Redesigning a Minibinder Against YtxJ

The binder covered a surface of the bacillithiol system redox-active protein YtxJ that had three parts: a hydrophobic helix near the N-terminus, a second helix running from nonpolar to charged side chains, and a polar, acidic loop near the C-terminus.

The target sequence was: MSFFKNIFSGSENQNDSSSKMDWNNLTDLGQLNEIMTLSNEKPVAIFKHSTRCSVSRMALKQFENEFDSSDKVTPYFLDLIAYREVSNEIANRFGVQHQSPQLLLIKDGKAIYNASHSDIDATVLKTKV

The 63-residue starting minibinder was: SEEFVREALKAFAEARKFYAENGELERYLLYPLHFIILVEQGMEEQARRQFEKFMRKYLALRQ

Co-folded model of the target and the binder:
């Protein structure tokens, strides 16, 4: 186990395309209406992240490290601990059971794909857009 | 299971040598850490999926 600690402590060694992600922060209910509208022209990905959970942190870092589809999908970030009301509305509005972490793909105002935990994979997302 | 975890860690260690020798250690970095955290959280099925995803990518790089 000890050689894995160097990987964890070396998070500053990032120099891949994920360090170039421009997340749009999702922080209020009005933005969901904007996302639904924007998704008519370009799909929107919503990454729901739990700041209390190391599984969620690792999923986020792995997604950021592998994501290179900004030309085809607009990424939004939700801190689901800080903005529980928004997280609850996502489940209600899009009819997707809440999971943490969770990635949703919104197109034409509908969630056409979602994944949670280990199923979150930026290369799979790329095949959906 | 303990045997699965032991086998997975051995595979990660072998893969680390490959990535280091080919100057691509950064492509490797997060997979074993993510796996260990899932194991520590008792999420064995999720850990297995993470390991299988890694192995597919690693083996594709080796041929």
């Amino acid at each position: 186990m000890s050689f894995f600690k160097n990987i964890f402590s070396g998070s500053e060694n990032q120099n891949d395309s994920s360090s170039k992600m421009d997340w749009n922060n999702l922080t209020d209910l009005g933005q969901l209406n904007e996302i639904m509208t924007l998704s008519n022209e370009k799909p929107v990905a919503i990454f729901k992240h739990s700041t209390r959970c190391s599984v969620s942190r690792m999923a986020l870092k792995q997604f950021e490290n592998e994501f290179d589809s900004s030309d085809k999908v607009t990424p939004y970030f939700l801190d689901l601990i800080a903005y529980r009301e928004v997280s609850n509305e996502i489940a209600n509005r899009f009819g997707v059971q809440h999971q943490s972490p969770q990635l949703l793909l919104i197109k034409d105002g509908k969630a056409i794909y979602n994944a949670s935990h280990s199923d979150i994979d930026a290369t799979v997302l790329k095949t959906k857009v | 299971s303990e045997e699965f975890v032991r086998e997975a860690l051995k595979a990660f260690a072998e893969a680390r040598k490959f990535y280091a020798e080919n100057g691509e250690l950064e492509r490797y970095l997060l997979y074993p850490l993510h796996f260990i955290i899932l194991v520590e959280q008792g999420m064995e099925e999720q850990a297995r999926r993470q390991f299988e995803k890694f192995m597919r990518k690693y083996l594709a790089l080796r041929q």

Binder helix 2 lay against target F4, I7 and F8 and the helix spanning S54 to E66, while binder helix 3 met the target loop from H117 to D121. All structures here were predicted, and the binding outcomes were computed from their interfaces rather than measured. Each variant was made by editing the best binder so far, called the incumbent.

The edit L30→I, in helix 2, was predicted to improve binding. Leucine had rested against target K61 alone, whereas isoleucine also reached M58 and Q62. Its branched shape apparently fitted this helix better, although binder Q46 lost hydrogen bonds to target S118. The variant became the incumbent.

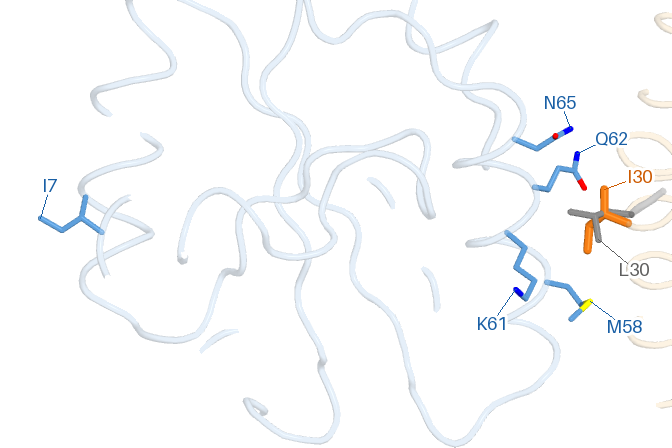
L30→I near target M58, K61 and Q62, with the old side chain gray, the new one orange and target residues blue. In every panel, a dashed line is a polar contact in that particular model; the text counts only contacts that most of the models share.

With R49→E + K57→L, predicted affinity decreased sharply, and no reliable binding pose emerged. Binder R49 and K57 had formed salt bridges with target D119 and E66, respectively. Removing both positive charges and adding a negative one probably suited this acidic surface poorly.

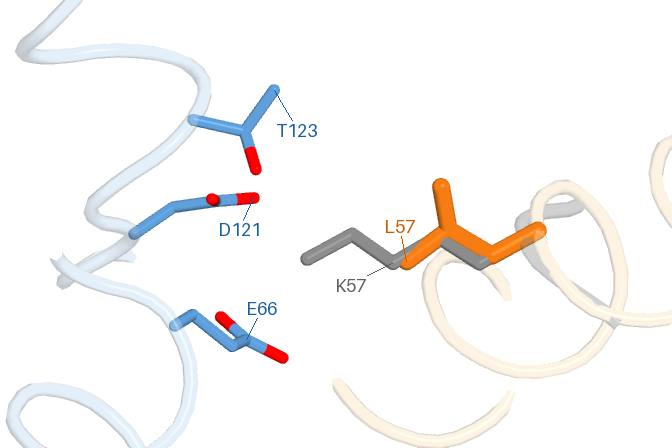
K57→L, overlaid on the earlier pose, near target E66 and D121.

R27→E + I30→Y + R49→I scored far below the incumbent and could not be placed with confidence. Binder R27 had only grazed target N65, but I30 had fitted against target M58, K61 and Q62, and R49 had paired with target D119. Either added bulk or altered charge could have been responsible.

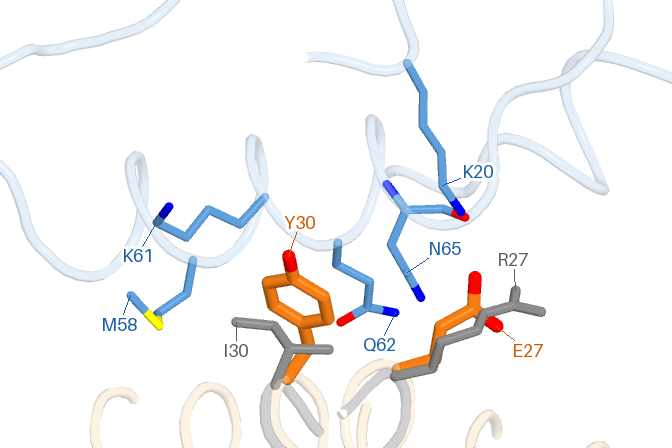
I30→Y and R27→E, overlaid on the earlier pose, near target M58, K61, Q62 and N65.

R27→K + Y31→H + L38→V was predicted to impair binding severely, leaving the pose uncertain. Binder Y31 had contacted target Q62 and hydrogen-bonded to E66, while binder L38 had touched target V55. The shorter replacements may have failed to reach these partners.

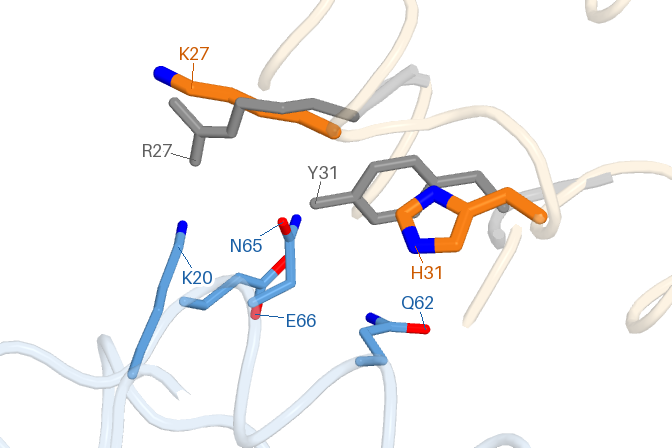
Y31→H and R27→K, overlaid on the earlier pose, near target Q62, N65 and E66.

L9→F + R49→I was predicted to boost binding, and both edits were kept. In helix 1, L9 had made no lasting contact, but phenylalanine met the aromatic target residues F3 and F4. Binder I49 traded the salt bridge for contact with target S118, to which binder Q46 regained its hydrogen bonds. Together these gains seemed to outweigh the lost charge pair.

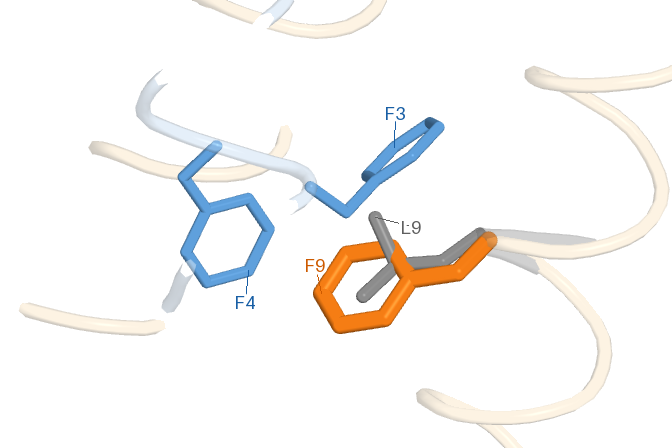
L9→F near target F3 and F4, with the old binder overlaid on the new pose.

E26→F scored below the new incumbent. Glutamate had only brushed target Q14; phenylalanine lay against target S17, and binder R27 gained contact with target N65. These added contacts did not explain the decline, though a small polar serine offers an aromatic ring little burial.

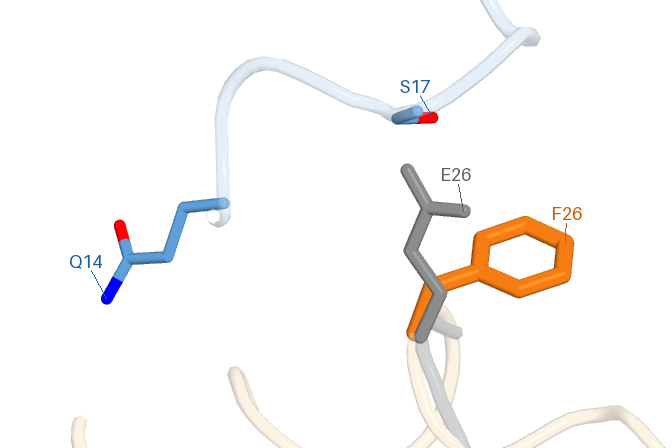
E26→F near target Q14 and S17.

F9→L + I30→Y + Y31→F was predicted to diminish binding. Binder L9 still touched target F3 and F4. Y30, however, exchanged target M58 and Q62 for N65, and F31, lacking a hydroxyl, lost the hydrogen bonds to target N65 and E66. The two helix 2 edits were therefore the likelier causes.

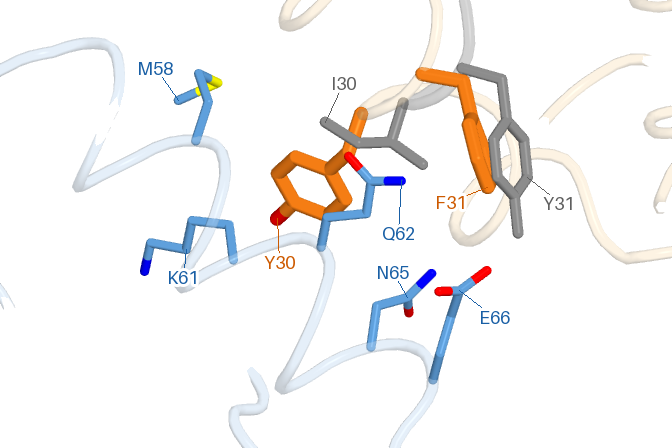
I30→Y and Y31→F near target M58, K61, Q62, N65 and E66.

After R27→H + L33→F + K53→N, predicted affinity decreased greatly, and the model gave no dependable pose. Binder K53 had formed a salt bridge with target D121 and hydrogen bonds to the backbone of S118 and I120. Short, neutral asparagine probably could not do the same, though disturbing binder R27 at target N65, or L33 at target M58, may also have mattered.

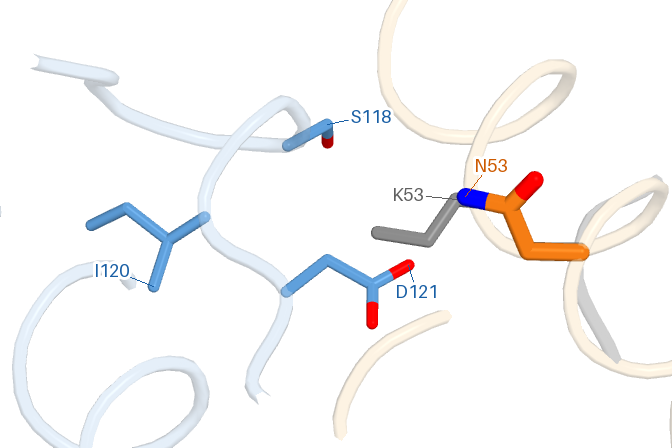
K53→N, overlaid on the earlier pose, near target S118, I120 and D121.

L33→K + H34→F + I49→R scored above the incumbent and replaced it. Binder H34 had touched target M58 and A59 and hydrogen-bonded to Q62. Phenylalanine gave up that bond but spread across target V55, M58, A59, Q62 and S118, and binder R49 restored the salt bridge to target D119. These gains plausibly offset weaker packing at binder position 33, where lysine only skimmed target F8, E12 and M58.

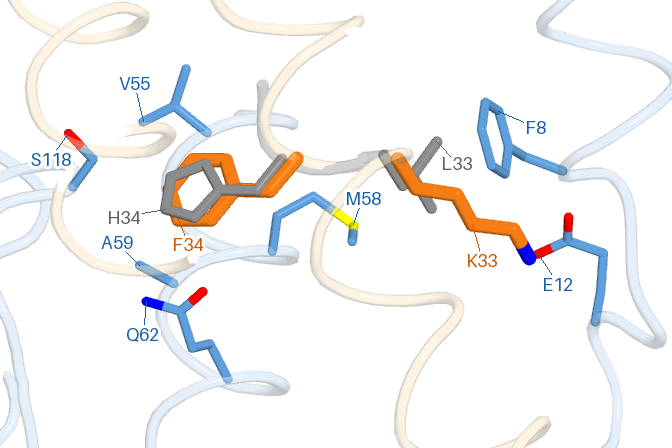
H34→F and L33→K near target F8, V55, M58, A59, Q62 and S118.

Y31→V + I37→F was predicted to impair binding. Binder F37 added target V55 to the contacts I37 had made with S54 and M58. Binder V31, however, lost target E66 entirely and scarcely reached Q62, again suggesting that the length and hydroxyl of tyrosine mattered.

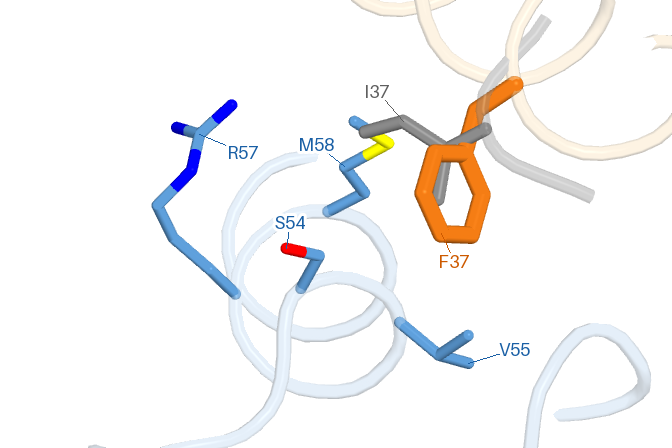
I37→F near target S54, V55, R57 and M58.

F9→V + Q50→F left predicted affinity about the same, and the incumbent stayed. Binder position 9 shifted from target M1, F4 and F8 to F3 and F4. Binder F50 replaced a hydrogen bond to target Q62 with packing against Q62 and S118. The edits may each have been neutral, or their effects may have cancelled.

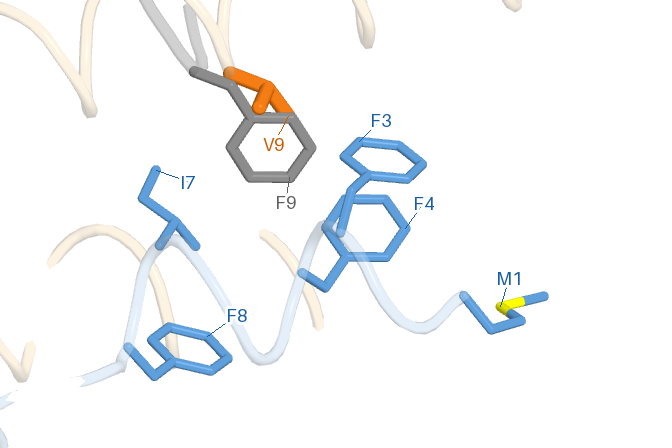
F9→V near target M1, F3, F4 and F8.

With L38→I, predicted affinity decreased. Leucine had rested on target S118, which isoleucine hardly reached. Branching closer to the backbone, helpful at binder position 30, seemed here to pull the side chain away from its partner.

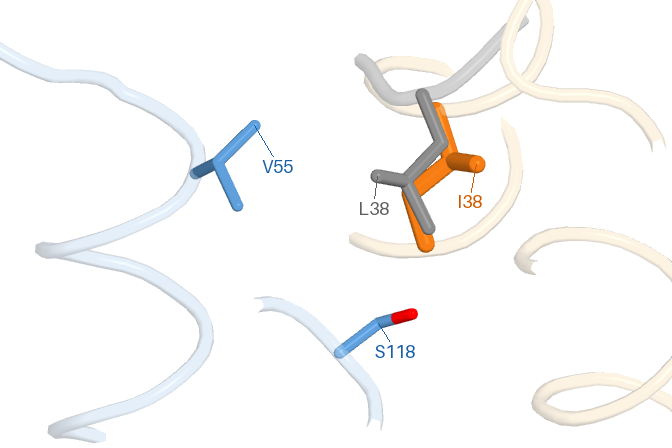
L38→I near target V55 and S118.

P32→K + E40→K was predicted to boost binding greatly and was carried forward. Binder P32 had touched target F8, and E40 had paired with target K5, yet neither lysine made a steady contact. Instead the pose shifted: binder R27 gained a salt bridge to target E66, while binder K33 and K53 settled against target M58 and Q62, respectively. Removing a proline may have regularized helix 2, and added positive charge may have suited the acidic site, but the edits were not tested separately.

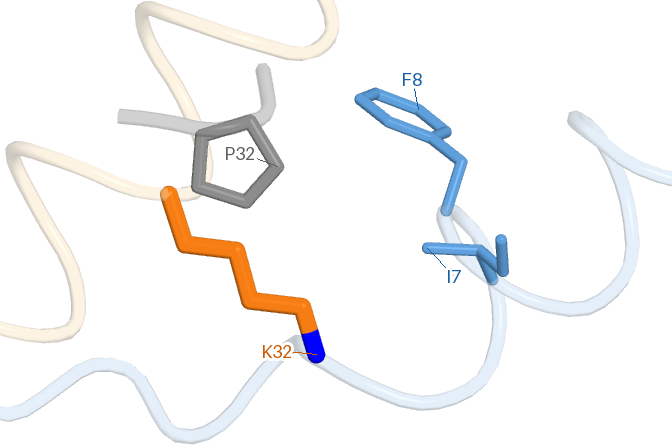
P32→K near target I7 and F8.

E26→D scored level with the incumbent and was not retained. Glutamate had only grazed target N65, and aspartate had no stable partner, consistent with a peripheral position.

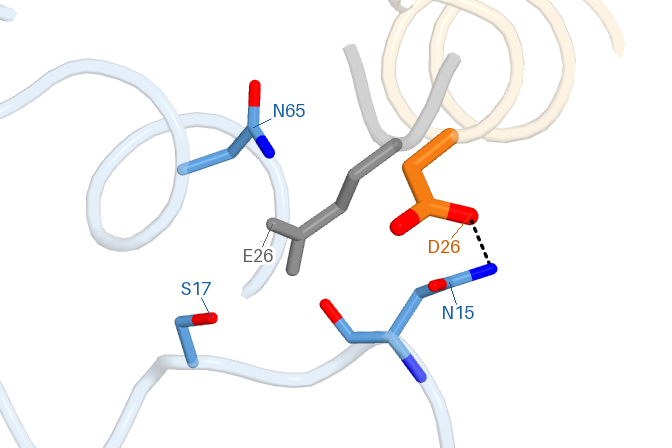
E26→D near target N15, S17 and N65.

E26→D + L38→M + Q46→K was predicted to diminish binding sharply, with no trustworthy pose. Because E26→D alone had changed little, the other edits were the likelier causes. Both lay by target S118, which binder L38 had contacted and Q46 had lightly touched.

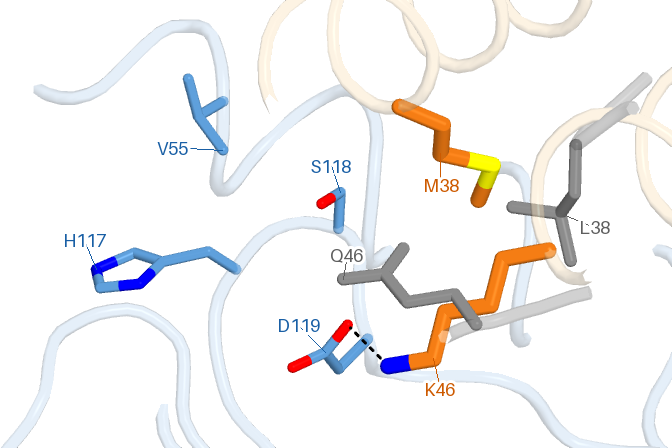
Q46→K and L38→M, overlaid on the earlier pose, near target V55, H117, S118 and D119.

With L29→I + K33→I + Q46→Y, predicted affinity increased, and all three edits were kept. Binder position 29 gained only a glancing contact with target I7. Where binder K33 had met just target M58, I33 also joined F4, I7 and F8, a hydrophobic cluster suited to isoleucine. Binder Y46 went beyond glutamine's light touch, lying against target H117 and D119 and forming a backbone hydrogen bond to S118.

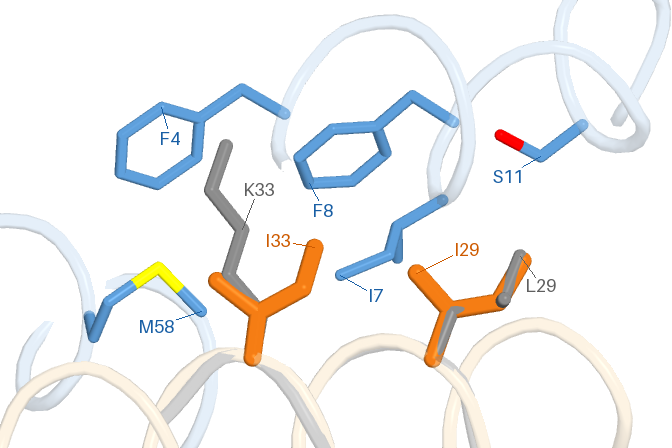
K33→I and L29→I near target F4, I7, F8 and M58, with the old binder overlaid on the new pose.

I30→L + Y46→Q scored far below the incumbent. Binder L30 lost contact with target N65, and binder Q46 lost target D119 despite adding hydrogen bonds to S118. Binder Y31, I37 and Q50 also lost packing contacts. The extra hydrogen bonds apparently could not make up for the looser fit.

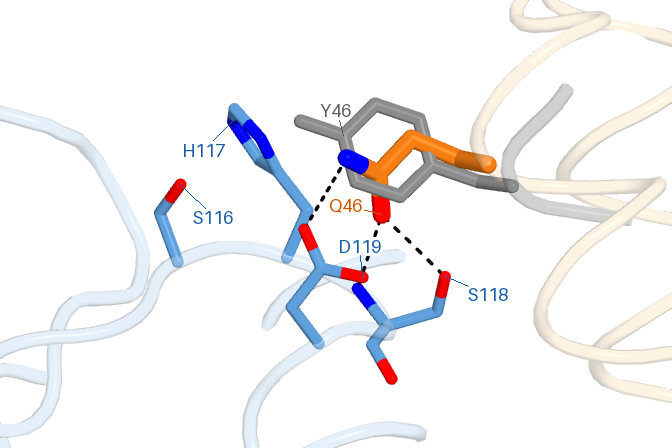
Y46→Q near target H117, S118 and D119.

The best design therefore carried L9→F + L29→I + L30→I + P32→K + L33→I + H34→F + E40→K + Q46→Y. It scored far above the starting design, and its interface was predicted with confidence.

Its sequence was: SEEFVREAFKAFAEARKFYAENGELERYIIYKIFFIILVKQGMEEYARRQFEKFMRKYLALRQ

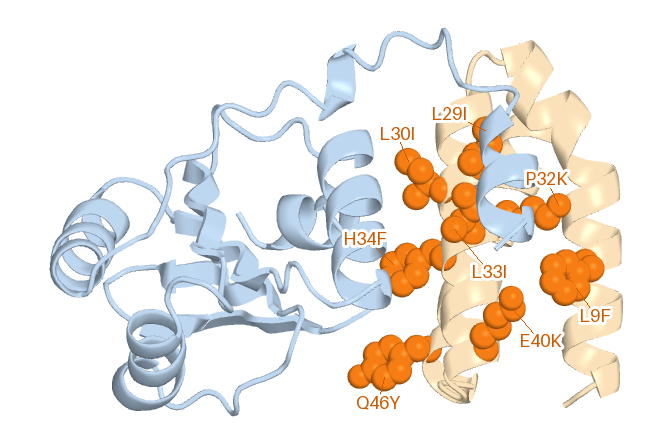
The final complex, with the target pale blue, the binder pale orange and side chains that differ from the start as orange spheres.

The predictions favored a hydrophobic core on binder helix 2: isoleucine at 30 against target K61, Q62 and N65, isoleucine at 33 bridging target M58 and the N-terminal helix, phenylalanine at 34 over target V55, M58 and A59, and I37 and L38 beside target V55. Around that core they favored tyrosine at 31 for its hydrogen bond to target E66, tyrosine at 46 against the target loop, and positive side chains at 27, 49 and 53 facing target E66, D119 and D121, although the salt bridge at 49 was not indispensable.

The predictions disfavored phenylalanine at binder position 26, leucine in place of isoleucine at 30, and isoleucine at 38. Less certainly, because the edits came in groups, they argued against keeping proline at 32 with glutamate at 40, placing tyrosine at 30, replacing Y31, or stripping positive charge from helix 3 where it faced the target's acidic residues.